# Designing a minibinder for an Mce-associated membrane protein

The target is an Mce-associated membrane protein from Amycolatopsis.

Target sequence: MSALTVVLLAAAGWFGFQAHQSTTSGLAANTAFSDSATTSAVTGQLSAAFEAVFSLDYQDVAKTQRAADEYLTGNAVTQYRQLLSAVQQQAVPNHLTLTSRVRTIGIKDITGTTAHVLVFADQTTSRAGIPDTSSGGAQVRLTATEDNGHWRISDIAVL

Starting binder: QNFLEVFLEWLKDIIEDDNEELVKNWLKIFKENGPVPKYKKQLKEFLKKYLGEDYEEYYKKYLE

All structures here are computer models, and every effect on binding is predicted from them, not measured.

## Variant 1

If the starting binder acquires valine 6 to glutamate, tryptophan 10 to tyrosine and proline 35 to phenylalanine, which way would binding move?

Downward, the prediction says. Glu6 gains a salt bridge to target Arg141, and Phe35 meets target Phe120. However, the binder shifts, and the smaller Tyr10 keeps target Lys108 and Leu118 while losing His116, Val117 and Arg141. The starting design remains the incumbent, the best so far.

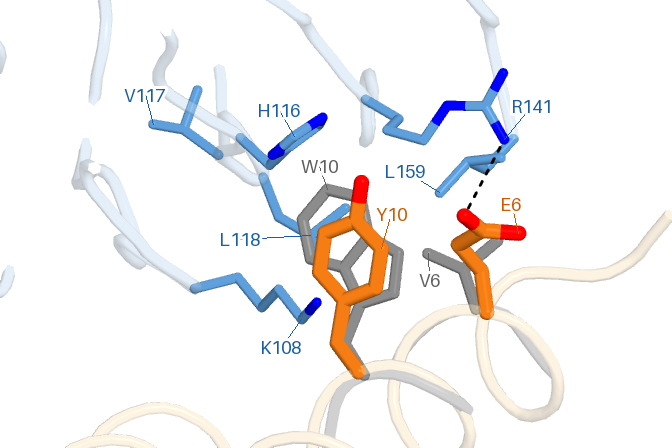
Tryptophan 10 to tyrosine and valine 6 to glutamate near target Leu118 and Arg141, overlaid on the new pose, with old side chains gray, new ones orange and target residues blue. In every panel, a dashed line is a polar contact in that particular model; the description keeps to bonds found in a majority of the models.

## Variant 2

Do tryptophan 10 to phenylalanine, asparagine 25 to phenylalanine and asparagine 33 to serine improve recognition of the target?

No, predicted recognition worsens sharply, and no reliable binding position emerges. All three original residues touch the target: Trp10 around Leu118, Asn25 at Phe33, and Asn33 at Arg103, Thr104 and Phe120. Their effects cannot be separated.

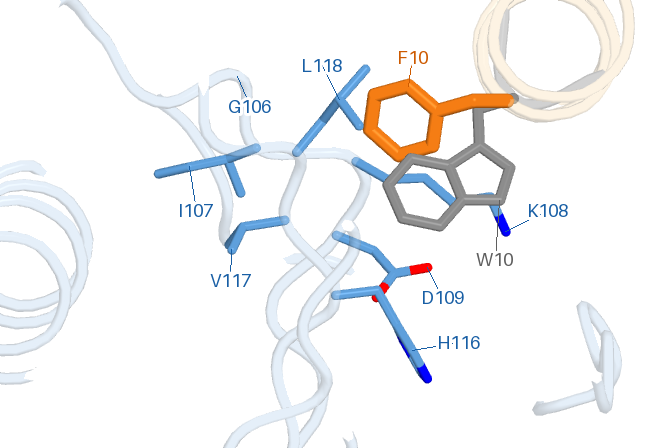
Tryptophan 10 to phenylalanine near target Lys108 and Leu118, overlaid on the earlier pose.

## Variant 3

Do aspartate 13 to glutamine, isoleucine 14 to tryptophan and glutamate 32 to glutamine strengthen the binder's hold?

No, modelled binding gets much weaker. Neutral Gln13 cannot keep the salt bridge to target Lys108, although Trp14 now rests against that lysine. Position 32 stays clear of the target. The binder shifts, and its Trp26 loses packing against target Ile107.

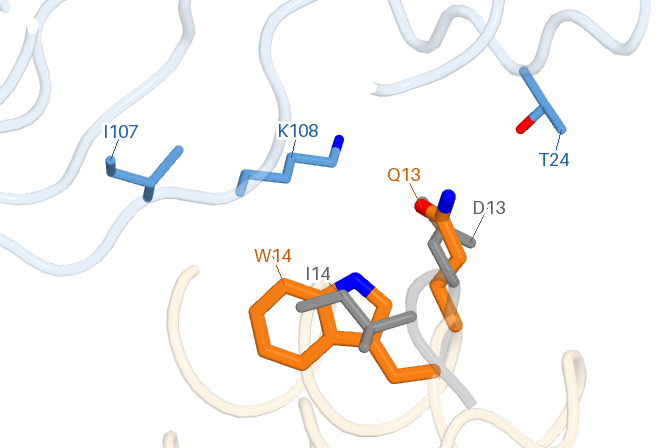
Aspartate 13 to glutamine and isoleucine 14 to tryptophan near target Lys108.

## Variant 4

Would a variant with asparagine 2 to valine, phenylalanine 3 to serine and tryptophan 26 to phenylalanine bind more weakly than the incumbent, or more strongly?

Far more weakly, by prediction, with no dependable placement. Serine probably cannot replace the Phe3 ring against target Leu118, Phe120 and Gln139. Phenylalanine also lacks the donor that lets Trp26 hydrogen-bond to the target's Ile107 backbone.

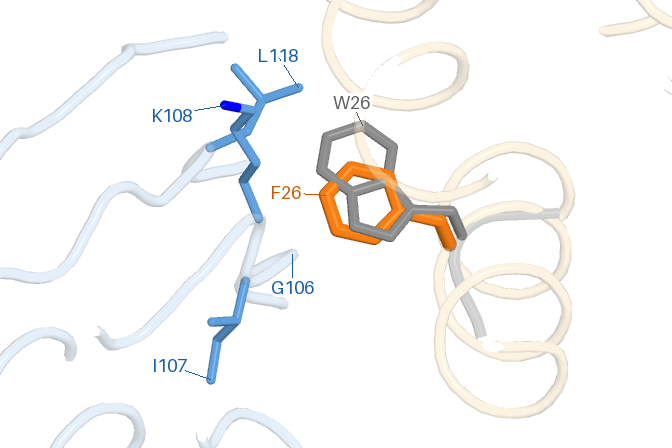
Tryptophan 26 to phenylalanine near target Ile107, overlaid on the earlier pose.

## Variant 5

Where would glutamate 9 to aspartate, tryptophan 10 to tyrosine and tryptophan 26 to leucine take binding?

Steeply downward in the model, which cannot place the binder with confidence. Glu9 has no stable target contact. Shrinking both tryptophans may leave target Lys108 and Leu118 poorly covered, and leucine offers Ile107 no side-chain hydrogen bond.

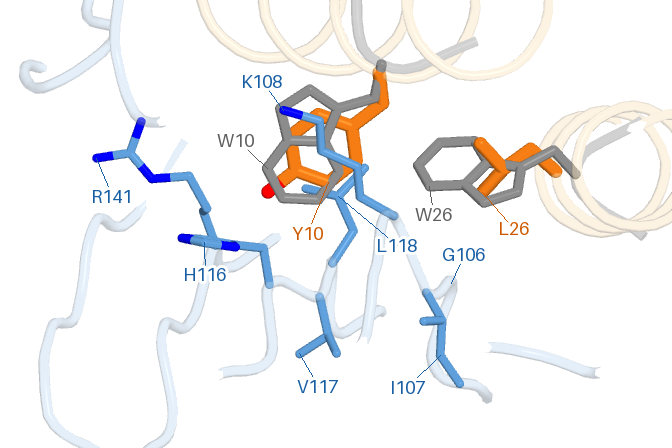
Tryptophan 10 to tyrosine and tryptophan 26 to leucine near target Ile107, Lys108 and Leu118.

## Variant 6

Does recognition improve with tryptophan 10 to leucine, isoleucine 14 to valine and asparagine 33 to alanine?

No, it is predicted to be much worse, and the arrangement is uncertain. Ile14 only grazes target Lys108, so the likelier costs are Trp10's broad aromatic face and Asn33's contacts around target Arg103.

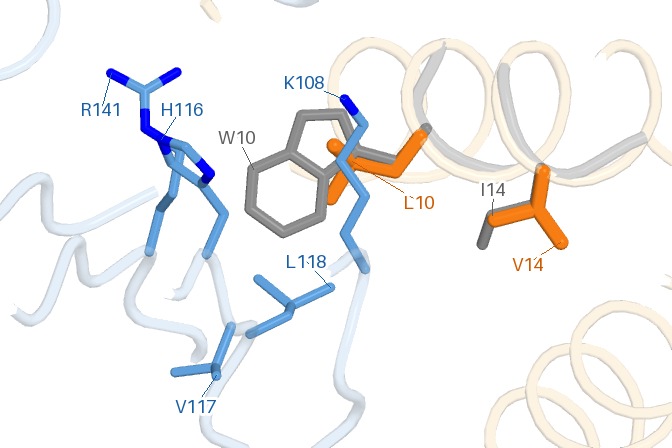
Tryptophan 10 to leucine and isoleucine 14 to valine near target Lys108 and Leu118, overlaid on the earlier pose.

## Variant 7

Do tryptophan 10 to tyrosine, asparagine 25 to histidine and proline 35 to leucine tighten the hold?

Yes, predicted binding strengthens, making this the incumbent. Tyr10 retains target Lys108, Leu118 and Arg141, His25 keeps the contact with target Phe33, and Leu35 brushes Phe120. Binder Phe7 newly lies against Leu118 and Phe120, a plausible hydrophobic gain. Tyr10 also appears in two unsuccessful variants, so its partners seem to matter.

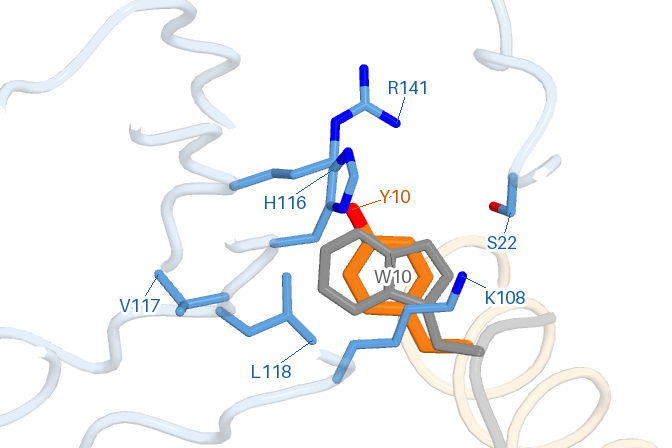
Tryptophan 10 to tyrosine near target Lys108, Leu118 and Arg141.

## Variant 8

Would valine 6 to glutamate, glutamate 21 to histidine and tryptophan 26 to asparagine make a weaker binder or a stronger one?

A much weaker one, computationally, with no trustworthy complex. Glu21 has no lasting contact to lose. Glu6 puts charge where valine touches target Leu159, and Asn26 gives up the large ring spanning target Gly106 to Lys108 and Leu118.

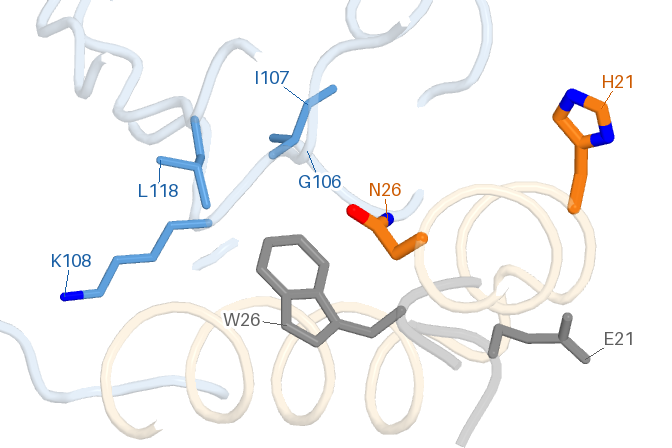
Tryptophan 26 to asparagine and glutamate 21 to histidine, with target Gly106, Ile107, Lys108 and Leu118.

## Variant 9

If the incumbent takes valine 6 to glutamate, tryptophan 26 to asparagine and asparagine 33 to glycine, how would binding move?

Far downward, the model suggests, again without a clear placement. The changes at 6 and 26 recur, and glycine removes the side chain with which Asn33 reaches target Arg103 and Phe120. No single cause is isolated.

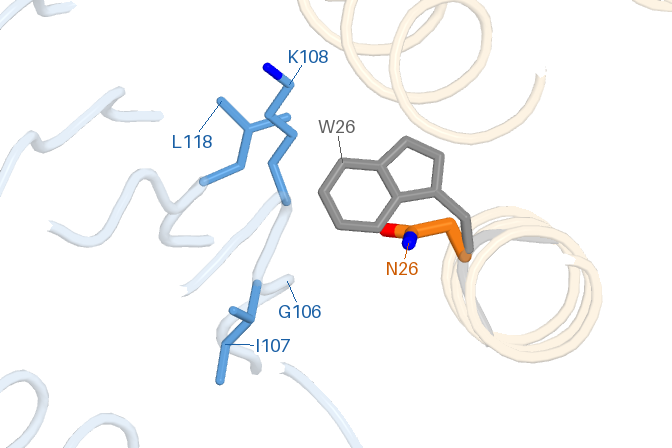
Tryptophan 26 to asparagine near target Ile107 and Leu118, overlaid on the earlier pose.

## Variant 10

Do tryptophan 26 to asparagine, isoleucine 29 to glutamine and lysine 44 to valine improve recognition?

No, computed recognition falls greatly. Asn26 and Gln29 hydrogen-bond to the target backbone at Ile107 and Ile105, while Val44 makes no steady contact. But the binder shifts, Phe7 leaves target Leu118 and Phe120, and Tyr10 leaves Arg141. The new bonds apparently do not compensate.

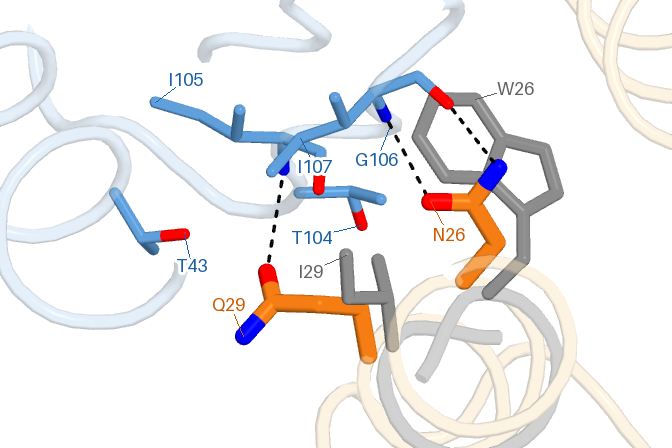
Tryptophan 26 to asparagine and isoleucine 29 to glutamine near target Ile105 and Ile107, overlaid on the new pose.

## Variant 11

Is binding strengthened by phenylalanine 3 to tyrosine, phenylalanine 7 to arginine and isoleucine 14 to leucine?

No, it is expected to weaken severely, and the binder's position is unresolved. The two phenylalanines cover target Leu118, Phe120 and Leu159, a greasy surface that probably suits neither a hydroxyl nor a charge.

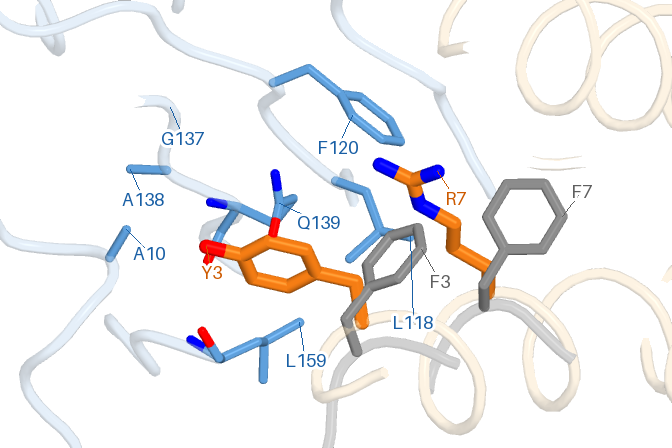
Phenylalanine 3 to tyrosine and phenylalanine 7 to arginine near target Leu118 and Phe120, overlaid on the earlier pose.

## Variant 12

Would glutamine 1 to methionine, phenylalanine 3 to tyrosine and isoleucine 29 to phenylalanine give weaker or stronger binding?

Much weaker, as modelled, with no convincing fit. Gln1 is only marginally in contact. Tyr3 again adds polarity, and a ring may be too bulky where Ile29 meets target Thr104 and Phe120.

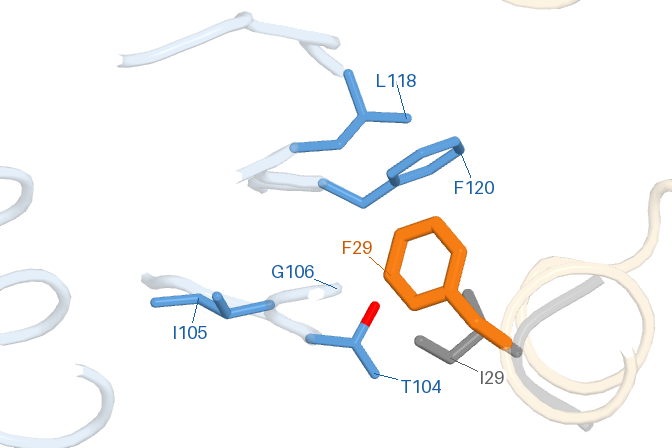
Isoleucine 29 to phenylalanine near target Thr104 and Phe120.

## Variant 13

With isoleucine 29 to serine, asparagine 33 to glycine and leucine 51 to alanine, which way would binding go?

Strongly upward, by prediction, and this becomes the incumbent. Ser29 only skims the target, Gly33 hydrogen-bonds through its backbone to target Arg103, and Ala51 makes no steady contact. Binder His25 gains a hydrogen bond to the target's Ile107 backbone. Smaller side chains may let the second helix settle closer to this strand, though Gly33 does not suffice in variant 9.

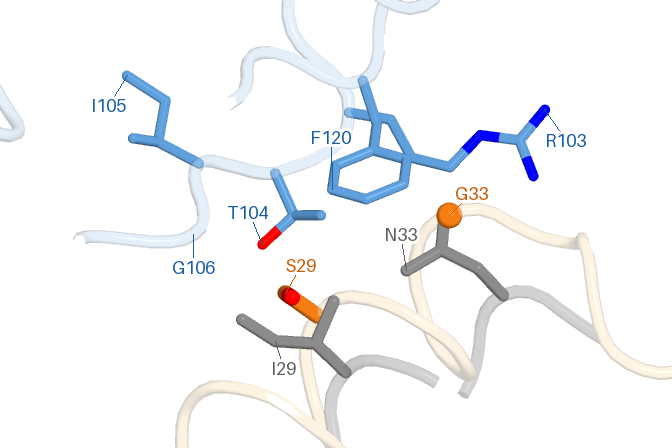
Isoleucine 29 to serine and asparagine 33 to glycine beside target Arg103 to Gly106.

## Variant 14

Do isoleucine 14 to valine, glutamate 21 to histidine and tryptophan 26 to asparagine confer better recognition?

Yes, predicted recognition improves, giving a new incumbent. The binder shifts, and His21 trades target Phe33 for Asp35, Ser36 and a hydrogen bond to Thr39. Asn26 hydrogen-bonds to the Ile107 backbone, Val14 loosens from Lys108, and binder Phe3 and Val6 gain Leu118. His21 and Asn26 fare badly together in variant 8, so they may need the trimmed helix or the retained Val6.

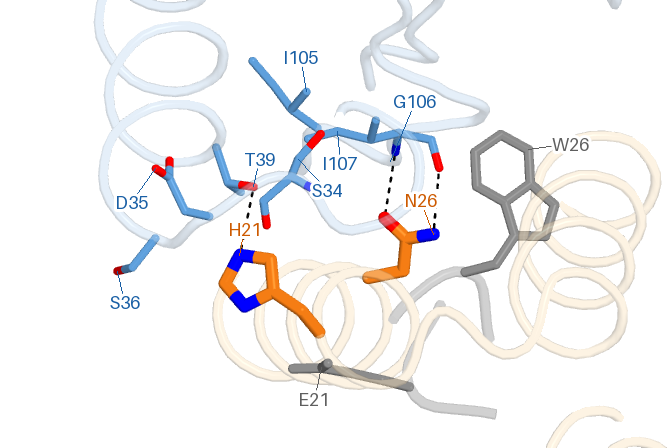
Tryptophan 26 to asparagine and glutamate 21 to histidine near target Thr39 and Ile107.

## Variant 15

Do histidine 25 to arginine, asparagine 26 to phenylalanine and serine 29 to isoleucine strengthen the hold?

No, modelled binding is far weaker, with no reliable placement. In the incumbent, all three residues hydrogen-bond to the target backbone at Ile105 or Ile107. The larger replacements probably crowd that strand, and two lack polar side chains altogether.

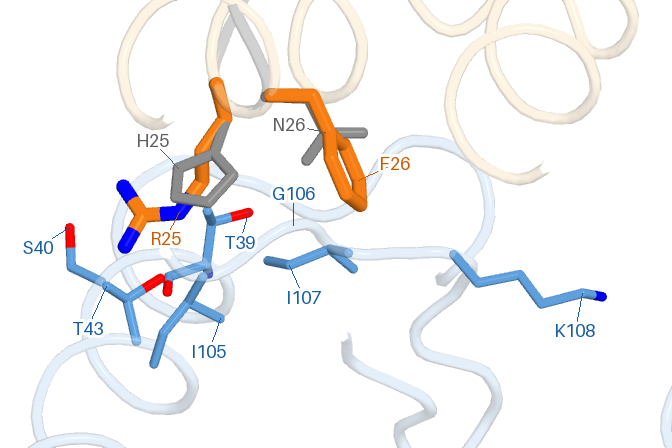
Histidine 25 to arginine and asparagine 26 to phenylalanine near target Ile105 and Ile107, overlaid on the earlier pose.

## Variant 16

Would phenylalanine 3 to valine, asparagine 19 to tryptophan and glycine 34 to aspartate weaken binding or strengthen it?

Weaken it greatly, the prediction says, leaving the complex ill-defined. Asn19 and Gly34 have little or no target contact. Valine is likely too short to span target Leu118, Phe120, Gln139 and Leu159 as Phe3 does.

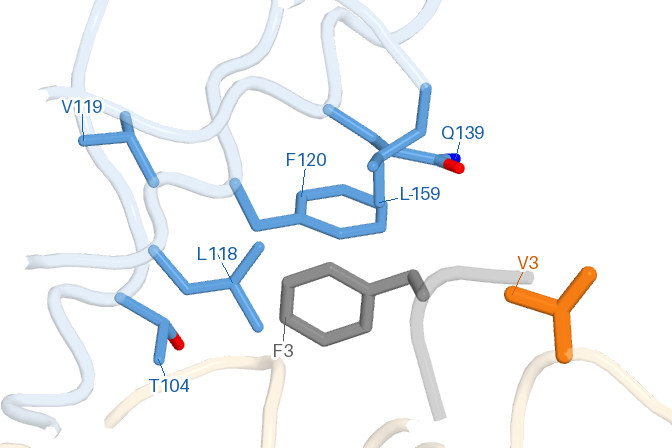
Phenylalanine 3 to valine near target Leu118, Phe120 and Leu159, overlaid on the earlier pose.

## Variant 17

If the incumbent acquires asparagine 2 to serine, histidine 21 to lysine and glycine 33 to aspartate, where would binding head?

Sharply downward in the model, with no settled position. Asn2 is peripheral. Flexible lysine may not reproduce His21's fit against target Thr39, and aspartate may obstruct Gly33's approach to target Arg103 despite the complementary charge.

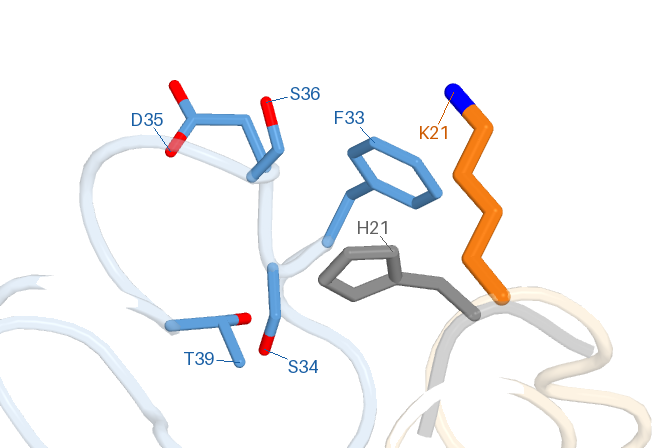
Histidine 21 to lysine near target Asp35, Ser36 and Thr39.

## Variant 18

Is recognition improved by tyrosine 10 to leucine, valine 14 to isoleucine and leucine 35 to valine?

No, predicted recognition is much worse. Ile14 gains packing on target Lys108 and Val35 on Arg103, but Leu10 loses Val117 and Leu118, suggesting that a ring fills this spot better. Binder His21 and His25 also lose packing on target Thr39 and Thr43, respectively.

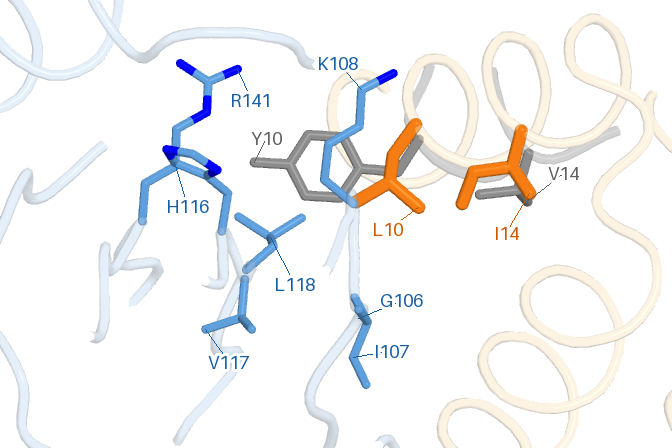
Tyrosine 10 to leucine and valine 14 to isoleucine near target Lys108 and Leu118.

## What this target wants

The best design is variant 14, which also carries the mutations of variants 7 and 13. It has a confidently modelled interface and is predicted to bind far better than the starting design.

Final sequence: QNFLEVFLEYLKDVIEDDNEHLVKHNLKSFKEGGLVPKYKKQLKEFLKKYAGEDYEEYYKKYLE

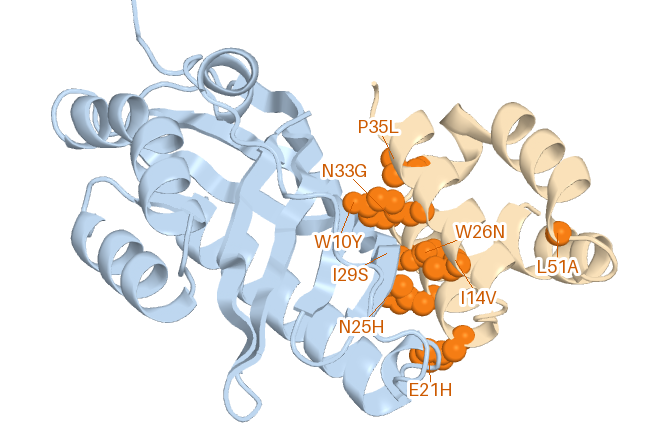
The final complex, with the target pale blue, the binder pale orange and side chains that differ from the start as orange spheres.

On the binder's first helix, the predictions favor Phe3, Val6, Phe7 and Tyr10 covering the hydrophobic patch around target Leu118, with Asp13 pairing with target Lys108. Leu35, on the third helix, adds contact with target Phe120.

On the second helix, they favor compact hydrogen-bonding residues. His21 engages target Thr39, while His25, Asn26 and Ser29 bond to the backbone at target Ile105 and Ile107. Gly33 leaves room beside target Arg103.

They disfavor replacing Phe3, putting charge at binder positions 6 or 7, losing the ring at 10 or the charge at 13, and restoring bulk at 29 or 33. Every variant changes several residues, so these preferences are inferences about combinations, and Asn26 in particular is favored only alongside Ser29 and Gly33.